A histidine in a loop, just past a pair of phenylalanines, was the most distinctive residue of the site on this DUF3081 domain-containing protein from Neptuniibacter. The binder was a nanobody of 116 residues, numbered here sequentially along its chain. All structures came from modelling, and the effects on binding were predicted from those models, not measured.

Target sequence: MYSEKELKVDLVKTLSVFNTVLDHGEKLSDGHYLYSGIQAKHDQDGYTLTLLDSQVTLNLFFHNKYQAQFERRSHFDEFLHKIERIYHKHH

Starting nanobody: EVQLVESGGGLVQAGGSLRLSCAASGSISNVLEIGWYRQAPGKQRVVVASILYGGFIYYSNSVKGRFTISRDNAKNTVYLQMNSLKPEDTAVYYCWLSDQYLNDYWGQGTQVTVSS

Here is the predicted structure of the unmutated complex.
């Protein structure tokens, strides 16, 4: 489990992509949205926003806090590259 | 640098309403988070309500259902509508934002006093 103490994530870009996945994604049977290899979900109040793929889970919270779960740093780097590609496609 | 100026504070009886405004000197469209903190006498400054980039809204449990945060990006202004006010809402209310580079900016604060 890694957090903002160990990681450097561009939160404005990442939140923009979260909304892109919700807006353009296919809603799956479990309620997640899927777009370009990234899934997104949120809890009922929107206090926890989740982006994930098969190897990485990124939870975003209010007040500049986040946590990521991954086994290898290369998995997280690949995940962030997907985030970057989605962001640039829509900006 | 962003400057924040609060207005709308004052004295109000319990059960009453006030609307706070915070004018920002620059665009608030791309800020990470913007909202309101408050500090009661002898206590820590605590979050009241905020808007996250993308439109998600946070309320502390003590104000949920009574307060409403909103913003007008064209006017670079954020608002706090405070209804059903209680004496325990008495505090200095601070406008606050965190920009996309994680720099924090604070207003000077506006006093809200709720009498019984």
């Amino acid at each position: 489990m890694y957090s903002e103490k160990e990681l450097k994530v561009d939160l404005v870009k990442t939140l923009s992509v979260f909304n892109t996945v919700l807006d353009h994604g296919e809603k799956l049977s479990d309620g997640h949205y899927l777009y370009s290899g990234i899934q997104a979900k949120h809890d009922q109040d929107g206090y926890t926003l989740t982006l994930l793929d098969s190897q990485v889970t990124l939870n975003l919270f209010f007040h500049n806090k986040y946590q990521a779960q991954f086994e290898r740093r290369s998995h997280f780097d690949e995940f962030l590259h997907k985030i970057e590609r989605i962001y640039h496609k829509h900006h | 640098e962003v400057q924040l100026v609060e207005s709308g504070g004052g004295l109000v009886q319990a059960g009453g309403s006030l609307r706070l405004s915070c004018a920002a000197s620059g665009s608030i469209s791309n800020v990470l988070e913007i909202g309101w903190y408050r500090q009661a006498p002898g206590k820590q400054r605590v979050v009241v309500a905020s808007i996250l980039y993308g439109g998600f809204i946070y309320y502390s449990n003590s104000v949920k259902g009574r307060f409403t945060i909103s913003r007008d990006n064209a006017k670079n202004t954020v608002y706090l509508q405070m209804n059903s006010l209680k004496p325990e809402d008495t505090a200095v209310y601070y406008c606050w934002l965190s920009d996309q580079y994680l720099n924090d900016y604070w207003g000077q604060g506006t006093q809200v006093t709720v009498s019984s």

That histidine was target His63, which lay with Phe62 against the binder's Glu33 and Tyr58. The binder's CDR2 also reached a target helix at Val12, Leu15 and Phe18, while CDR3 touched Val12 and Asn64.

The first candidate was S50A/F56Y, in CDR2. Ser50 had grazed target Phe62 and His63, and Phe56 had rested against Phe18, His42, Gly46 and Leu49. The pair yielded a tighter predicted binder and became the baseline. Ala50 packed on Phe62, while Tyr56 kept a similar seat, added Leu22, and hydrogen-bonded to the Gly46 backbone and, through its own backbone, to Asn19. Either swap could have been responsible.

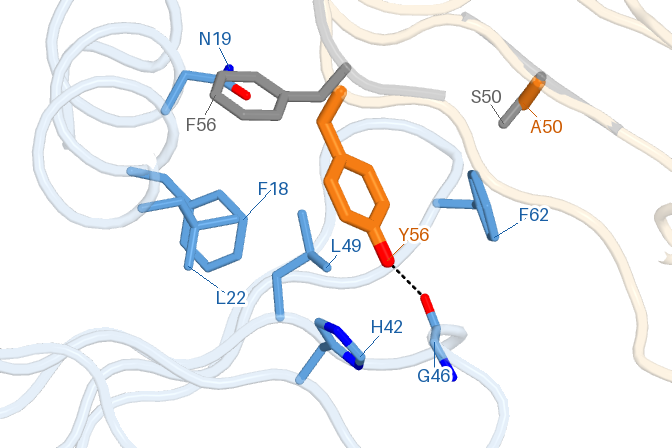
F56Y/S50A near target Phe18, Gly46 and Phe62, with old side chains gray, new ones orange and target residues blue. Each close-up shows one of several predicted models, with close polar atoms joined by dashes; the text goes by what most predictions agree on, which may be fewer bonds.

Y53Q/G54H changed two CDR2 residues whose backbones bonded to target Asn19, with Tyr53 also covering Val12 and Leu15. Computed binding was far weaker. No reliable pose emerged, and the blame could not be divided.

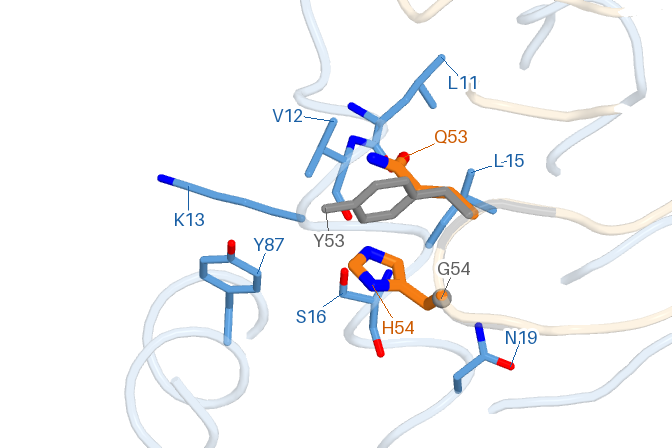
Y53Q/G54H laid onto the earlier pose, beside target Val12, Leu15 and Asn19.

G54A added only a methyl group to the glycine at target Asn19. Predicted affinity fell sharply, and the model could not place the binder with confidence. Probably the loop had no room there, or needed a backbone conformation that only glycine adopts easily.

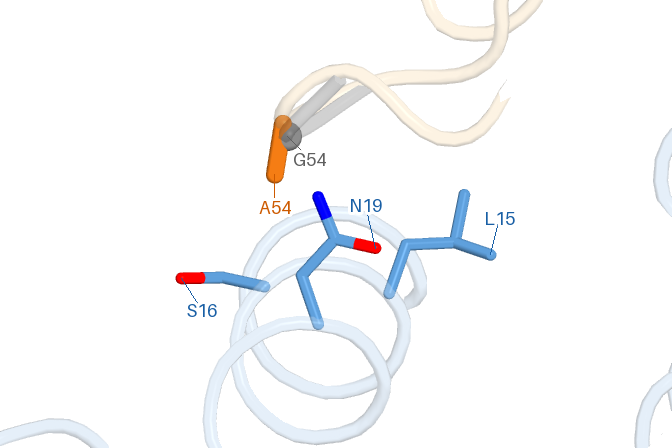
G54A beside target Leu15, Ser16 and Asn19.

L102E replaced a CDR3 leucine lying against target Asn64. Carrying it, the binder formed a stronger modelled interaction, and this became the baseline. Glu102 packed on the same residue, so the contacts did not explain the gain, though a polar side chain may have suited that neighbor better.

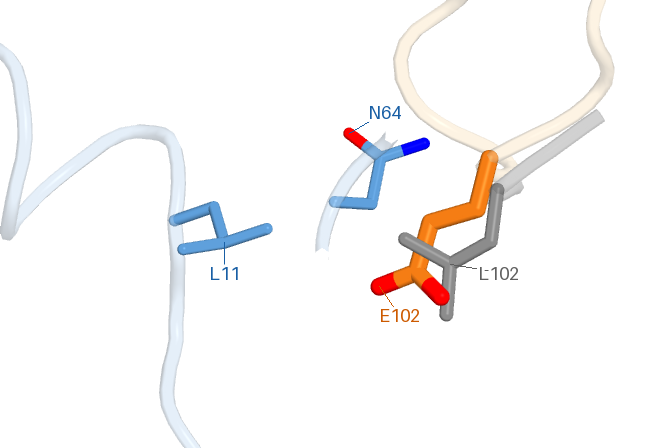
L102E with target Leu11 and Asn64.

S98E lengthened a CDR3 serine that only brushed target His63 and Asn64. It gave a looser predicted binder and was dropped. Glu98 hydrogen-bonded to Asn64, but the binder lost Glu33's bond to the Asn64 backbone, Asp104's bond to His63 and Trp106's packing on His63. The new bond apparently cost more than it supplied.

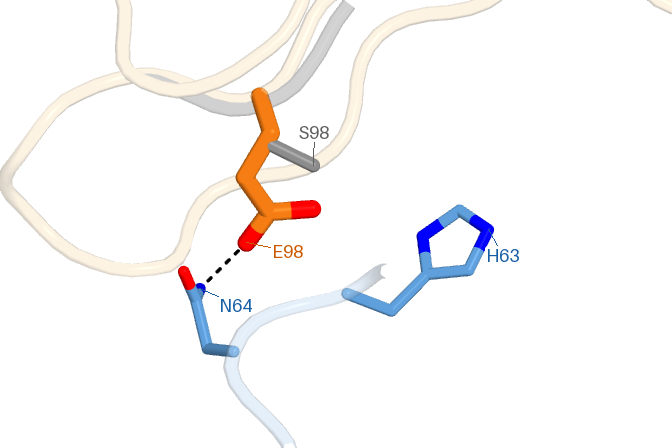
S98E with target His63 and Asn64.

L32W/G54Y put aromatics in place of CDR1 Leu32, which touched target Leu11 and Val12, and Gly54, at Asn19. The calculation gave much weaker binding, with no trustworthy pose. Losing the glycine could have sufficed, so little was learned about tryptophan.

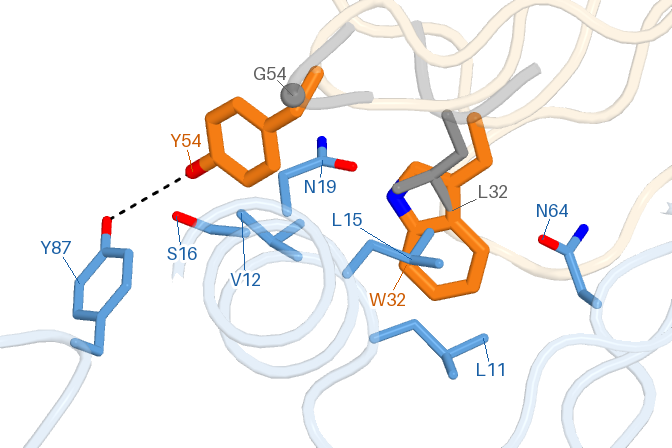
L32W/G54Y near target Leu11, Val12 and Asn19.

Y56L removed the ring that packed on target Phe18, His42 and Leu49 and the hydroxyl that reached Gly46. The predicted change was a large decrease in binding. Leu56 still met Phe18 and Leu49, but lost His42 and both hydrogen bonds, suggesting that greasiness without an aromatic ring's reach was insufficient.

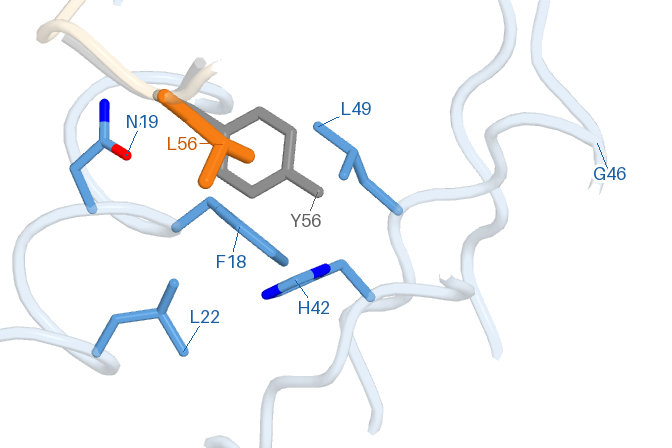
Y56L among target Phe18, His42, Gly46 and Leu49.

Y56L/S98G combined that swap with removal of the serine side chain skimming target His63 and Asn64. The modelled interaction was far weaker than the baseline's. No dependable pose was found, and Gly98 evidently did not make up for the missing tyrosine.

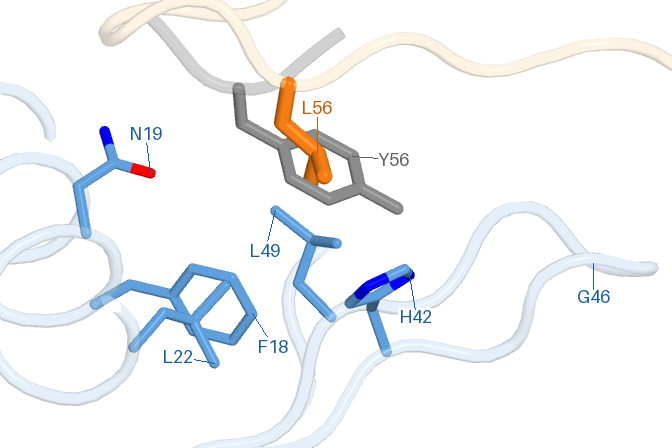
Y56L among target Phe18, Asn19, His42 and Leu49.

A50S/D104E restored serine where Ala50 packed on target Phe62, and extended CDR3 Asp104, which hydrogen-bonded to His63. Together they produced a much looser predicted binder. Its placement was uncertain, and either swap might have disturbed the hold on these adjacent residues.

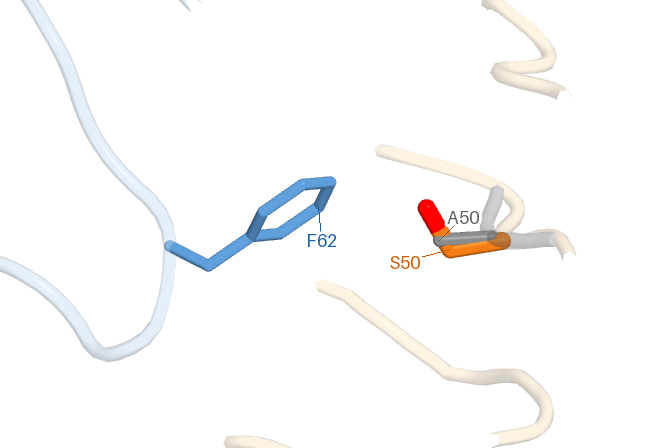
A50S laid onto the earlier pose, beside target Phe62.

A50S was then tried alone, at the same contact with target Phe62. Computed binding was far weaker, again without a settled pose, so D104E was not needed to explain the previous result. A hydroxyl was perhaps unwelcome beside the ring, although the starting design had accommodated serine, so the penalty seemed to depend on the other swaps.

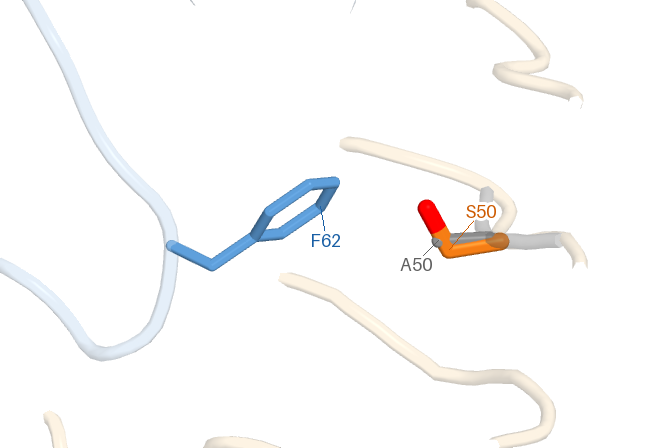
A50S and target Phe62, with the variant laid onto the earlier pose.

G54R put a long, charged side chain on the glycine bonded to target Asn19. Predicted affinity dropped steeply, and no convincing pose remained. Since alanine had done the same, the likely problem was having any side chain at all.

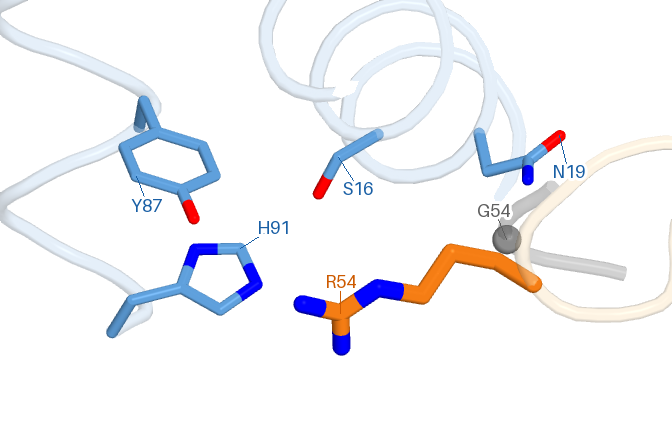
G54R near target Ser16, Asn19, Tyr87 and His91.

Y56T exchanged the tyrosine spanning target Phe18, His42, Gly46 and Leu49 for a short, branched residue. With it, the modelled interaction was much weaker and the pose unresolved. Threonine had a hydroxyl but presumably could neither fill the space nor reach Gly46.

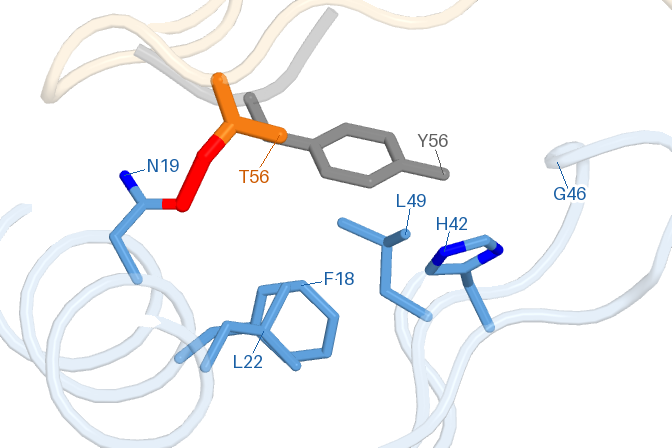
Y56T among target Phe18, His42, Gly46 and Leu49.

Y53T shortened the tyrosine that covered target Val12 and Leu15 and bonded through its backbone to Asn19. It yielded a binder predicted to be about equivalent to the baseline, which was retained. Thr53 kept only the Leu15 contact, so the ring appeared dispensable. In hindsight, that made G54H the likelier culprit in Y53Q/G54H.

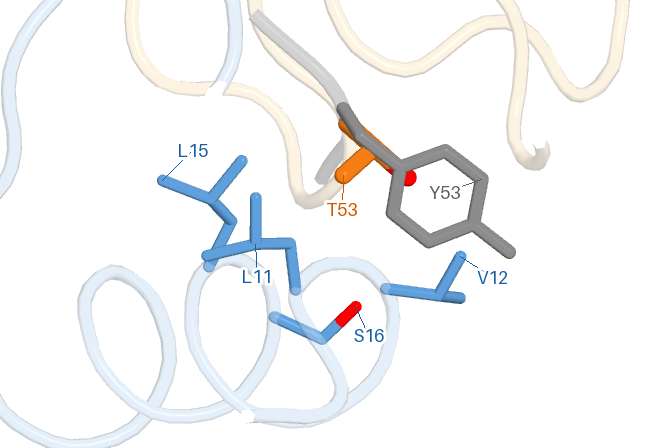
Y53T beside target Val12, Leu15 and Ser16.

Y56L/Y58F altered both the tyrosine at target Phe18 and Leu49 and its CDR2 neighbor lying on Gly46, Tyr47 and Phe62. Binding was computed to be far weaker. Phe58 preserved the old packing, whereas Leu56 again lost His42 and the hydrogen bonds, which probably accounted for the result.

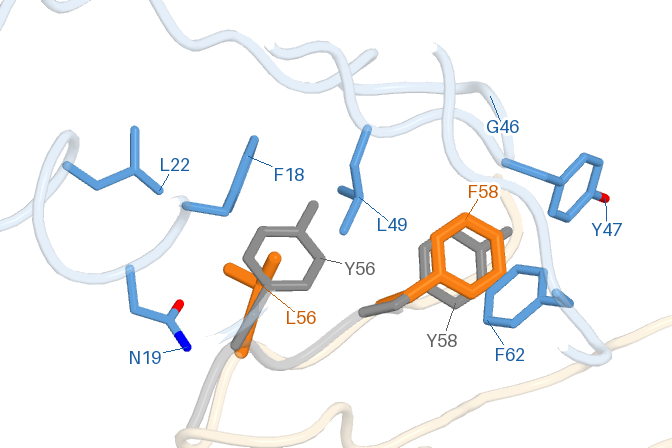
Y56L/Y58F with target Phe18, Tyr47, Leu49 and Phe62.

Y58K replaced the ring against target Gly46, Tyr47 and Phe62 with a flexible, charged chain. The prediction was a large loss of affinity, with no credible pose. Lysine was likely a poor substitute for a flat surface against two aromatics.

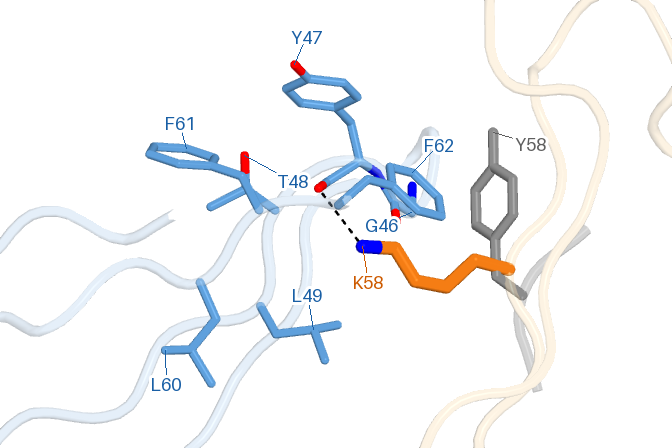
Y58K near target Gly46, Tyr47 and Phe62.

E33M changed the CDR1 glutamate that packed on target Phe62 and hydrogen-bonded to the backbone of His63 and Asn64. This binder's modelled interaction was weaker, and it was set aside. Met33 kept the packing but made neither bond, suggesting that the carboxylate mattered.

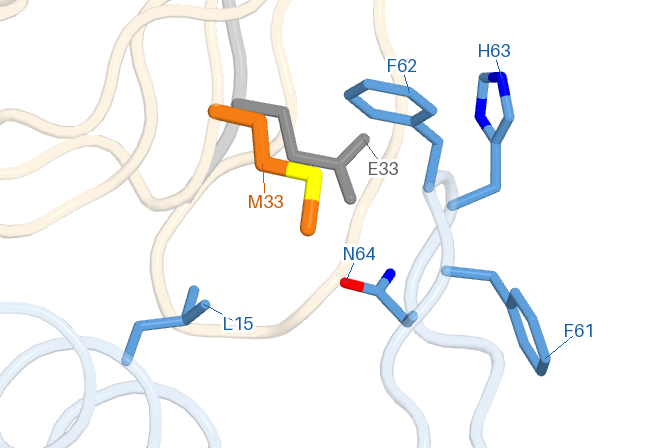
E33M with target Phe62, His63 and Asn64.

D99L replaced a CDR3 aspartate that had no persistent contact with the target. It yielded a much tighter predicted binder and became the baseline. Leu99 bonded to Asn64 through its backbone, and the binder's Gln100 gained hydrogen bonds to Asp10 and the Leu11 backbone. Some contacts went, including Ala50's on Phe62 and Glu33's bond to Asn64. The benefit was probably indirect, with CDR3 settling differently once the charge was gone.

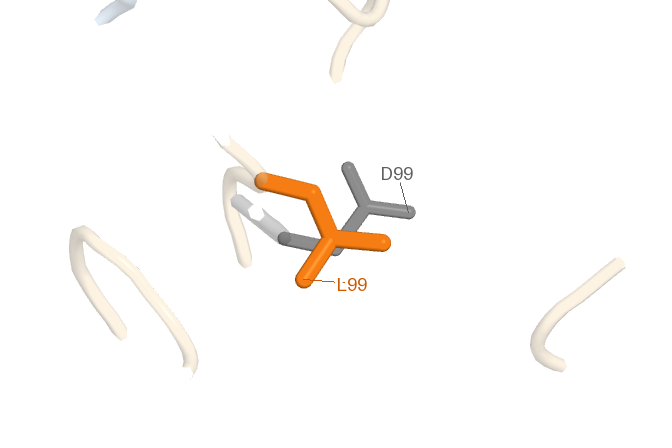
D99L, with no target residue close enough to be drawn.

L52I moved the branch point of a CDR2 leucine touching target Leu15 and Phe62. Computed binding was weaker, and leucine stayed. Ile52 touched the same residues, so the contacts gave no explanation, though its shape may have fitted less well.

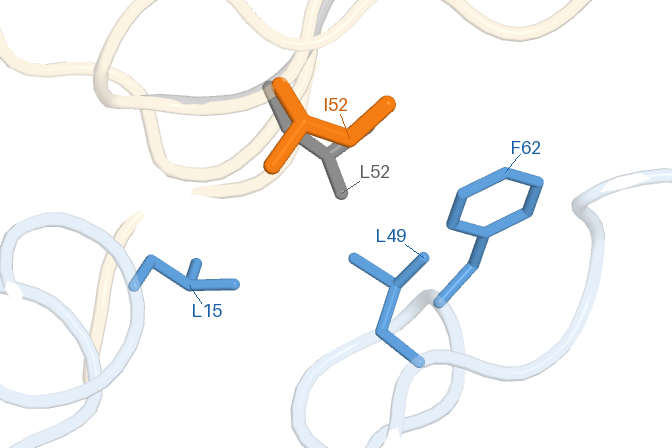
L52I with target Leu15, Leu49 and Phe62.

The best design therefore carried S50A/F56Y/D99L/L102E. Its interface was modelled with confidence, and it was predicted to bind far better than the start.

Final nanobody: EVQLVESGGGLVQAGGSLRLSCAASGSISNVLEIGWYRQAPGKQRVVVAAILYGGYIYYSNSVKGRFTISRDNAKNTVYLQMNSLKPEDTAVYYCWLSLQYENDYWGQGTQVTVSS

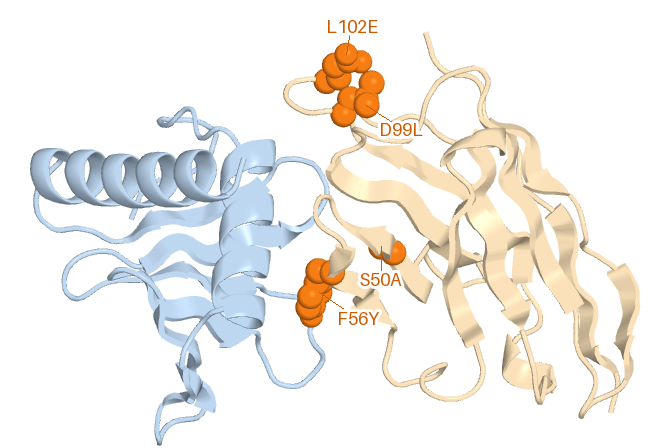
The final complex, with the target pale blue, the binder pale orange and side chains that differ from the start as orange spheres.

For this target, the predictions favored a CDR2 with an aromatic at 56, tyrosine in the best design, against target Phe18 and Leu49, and another at 58 against Tyr47 and Phe62. They also favored binder Gly54 beside target Asn19, Leu52 against Leu15 and Phe62, and alanine at 50, while position 53 tolerated threonine. Target His63 drew polar partners, with binder Glu33 on its backbone and Tyr37, Trp96 and Asp104 also bonding to it. In CDR3, leucine at 99 and glutamate at 102 were preferred, with the loop's backbone bonding to target Asn64 and Gln100 reaching Asp10, Leu11 and Val12. The models argued most strongly against a side chain at 54, leucine or threonine at 56, lysine at 58 and a return to serine at 50, and more mildly against methionine at 33, isoleucine at 52 and glutamate at 98.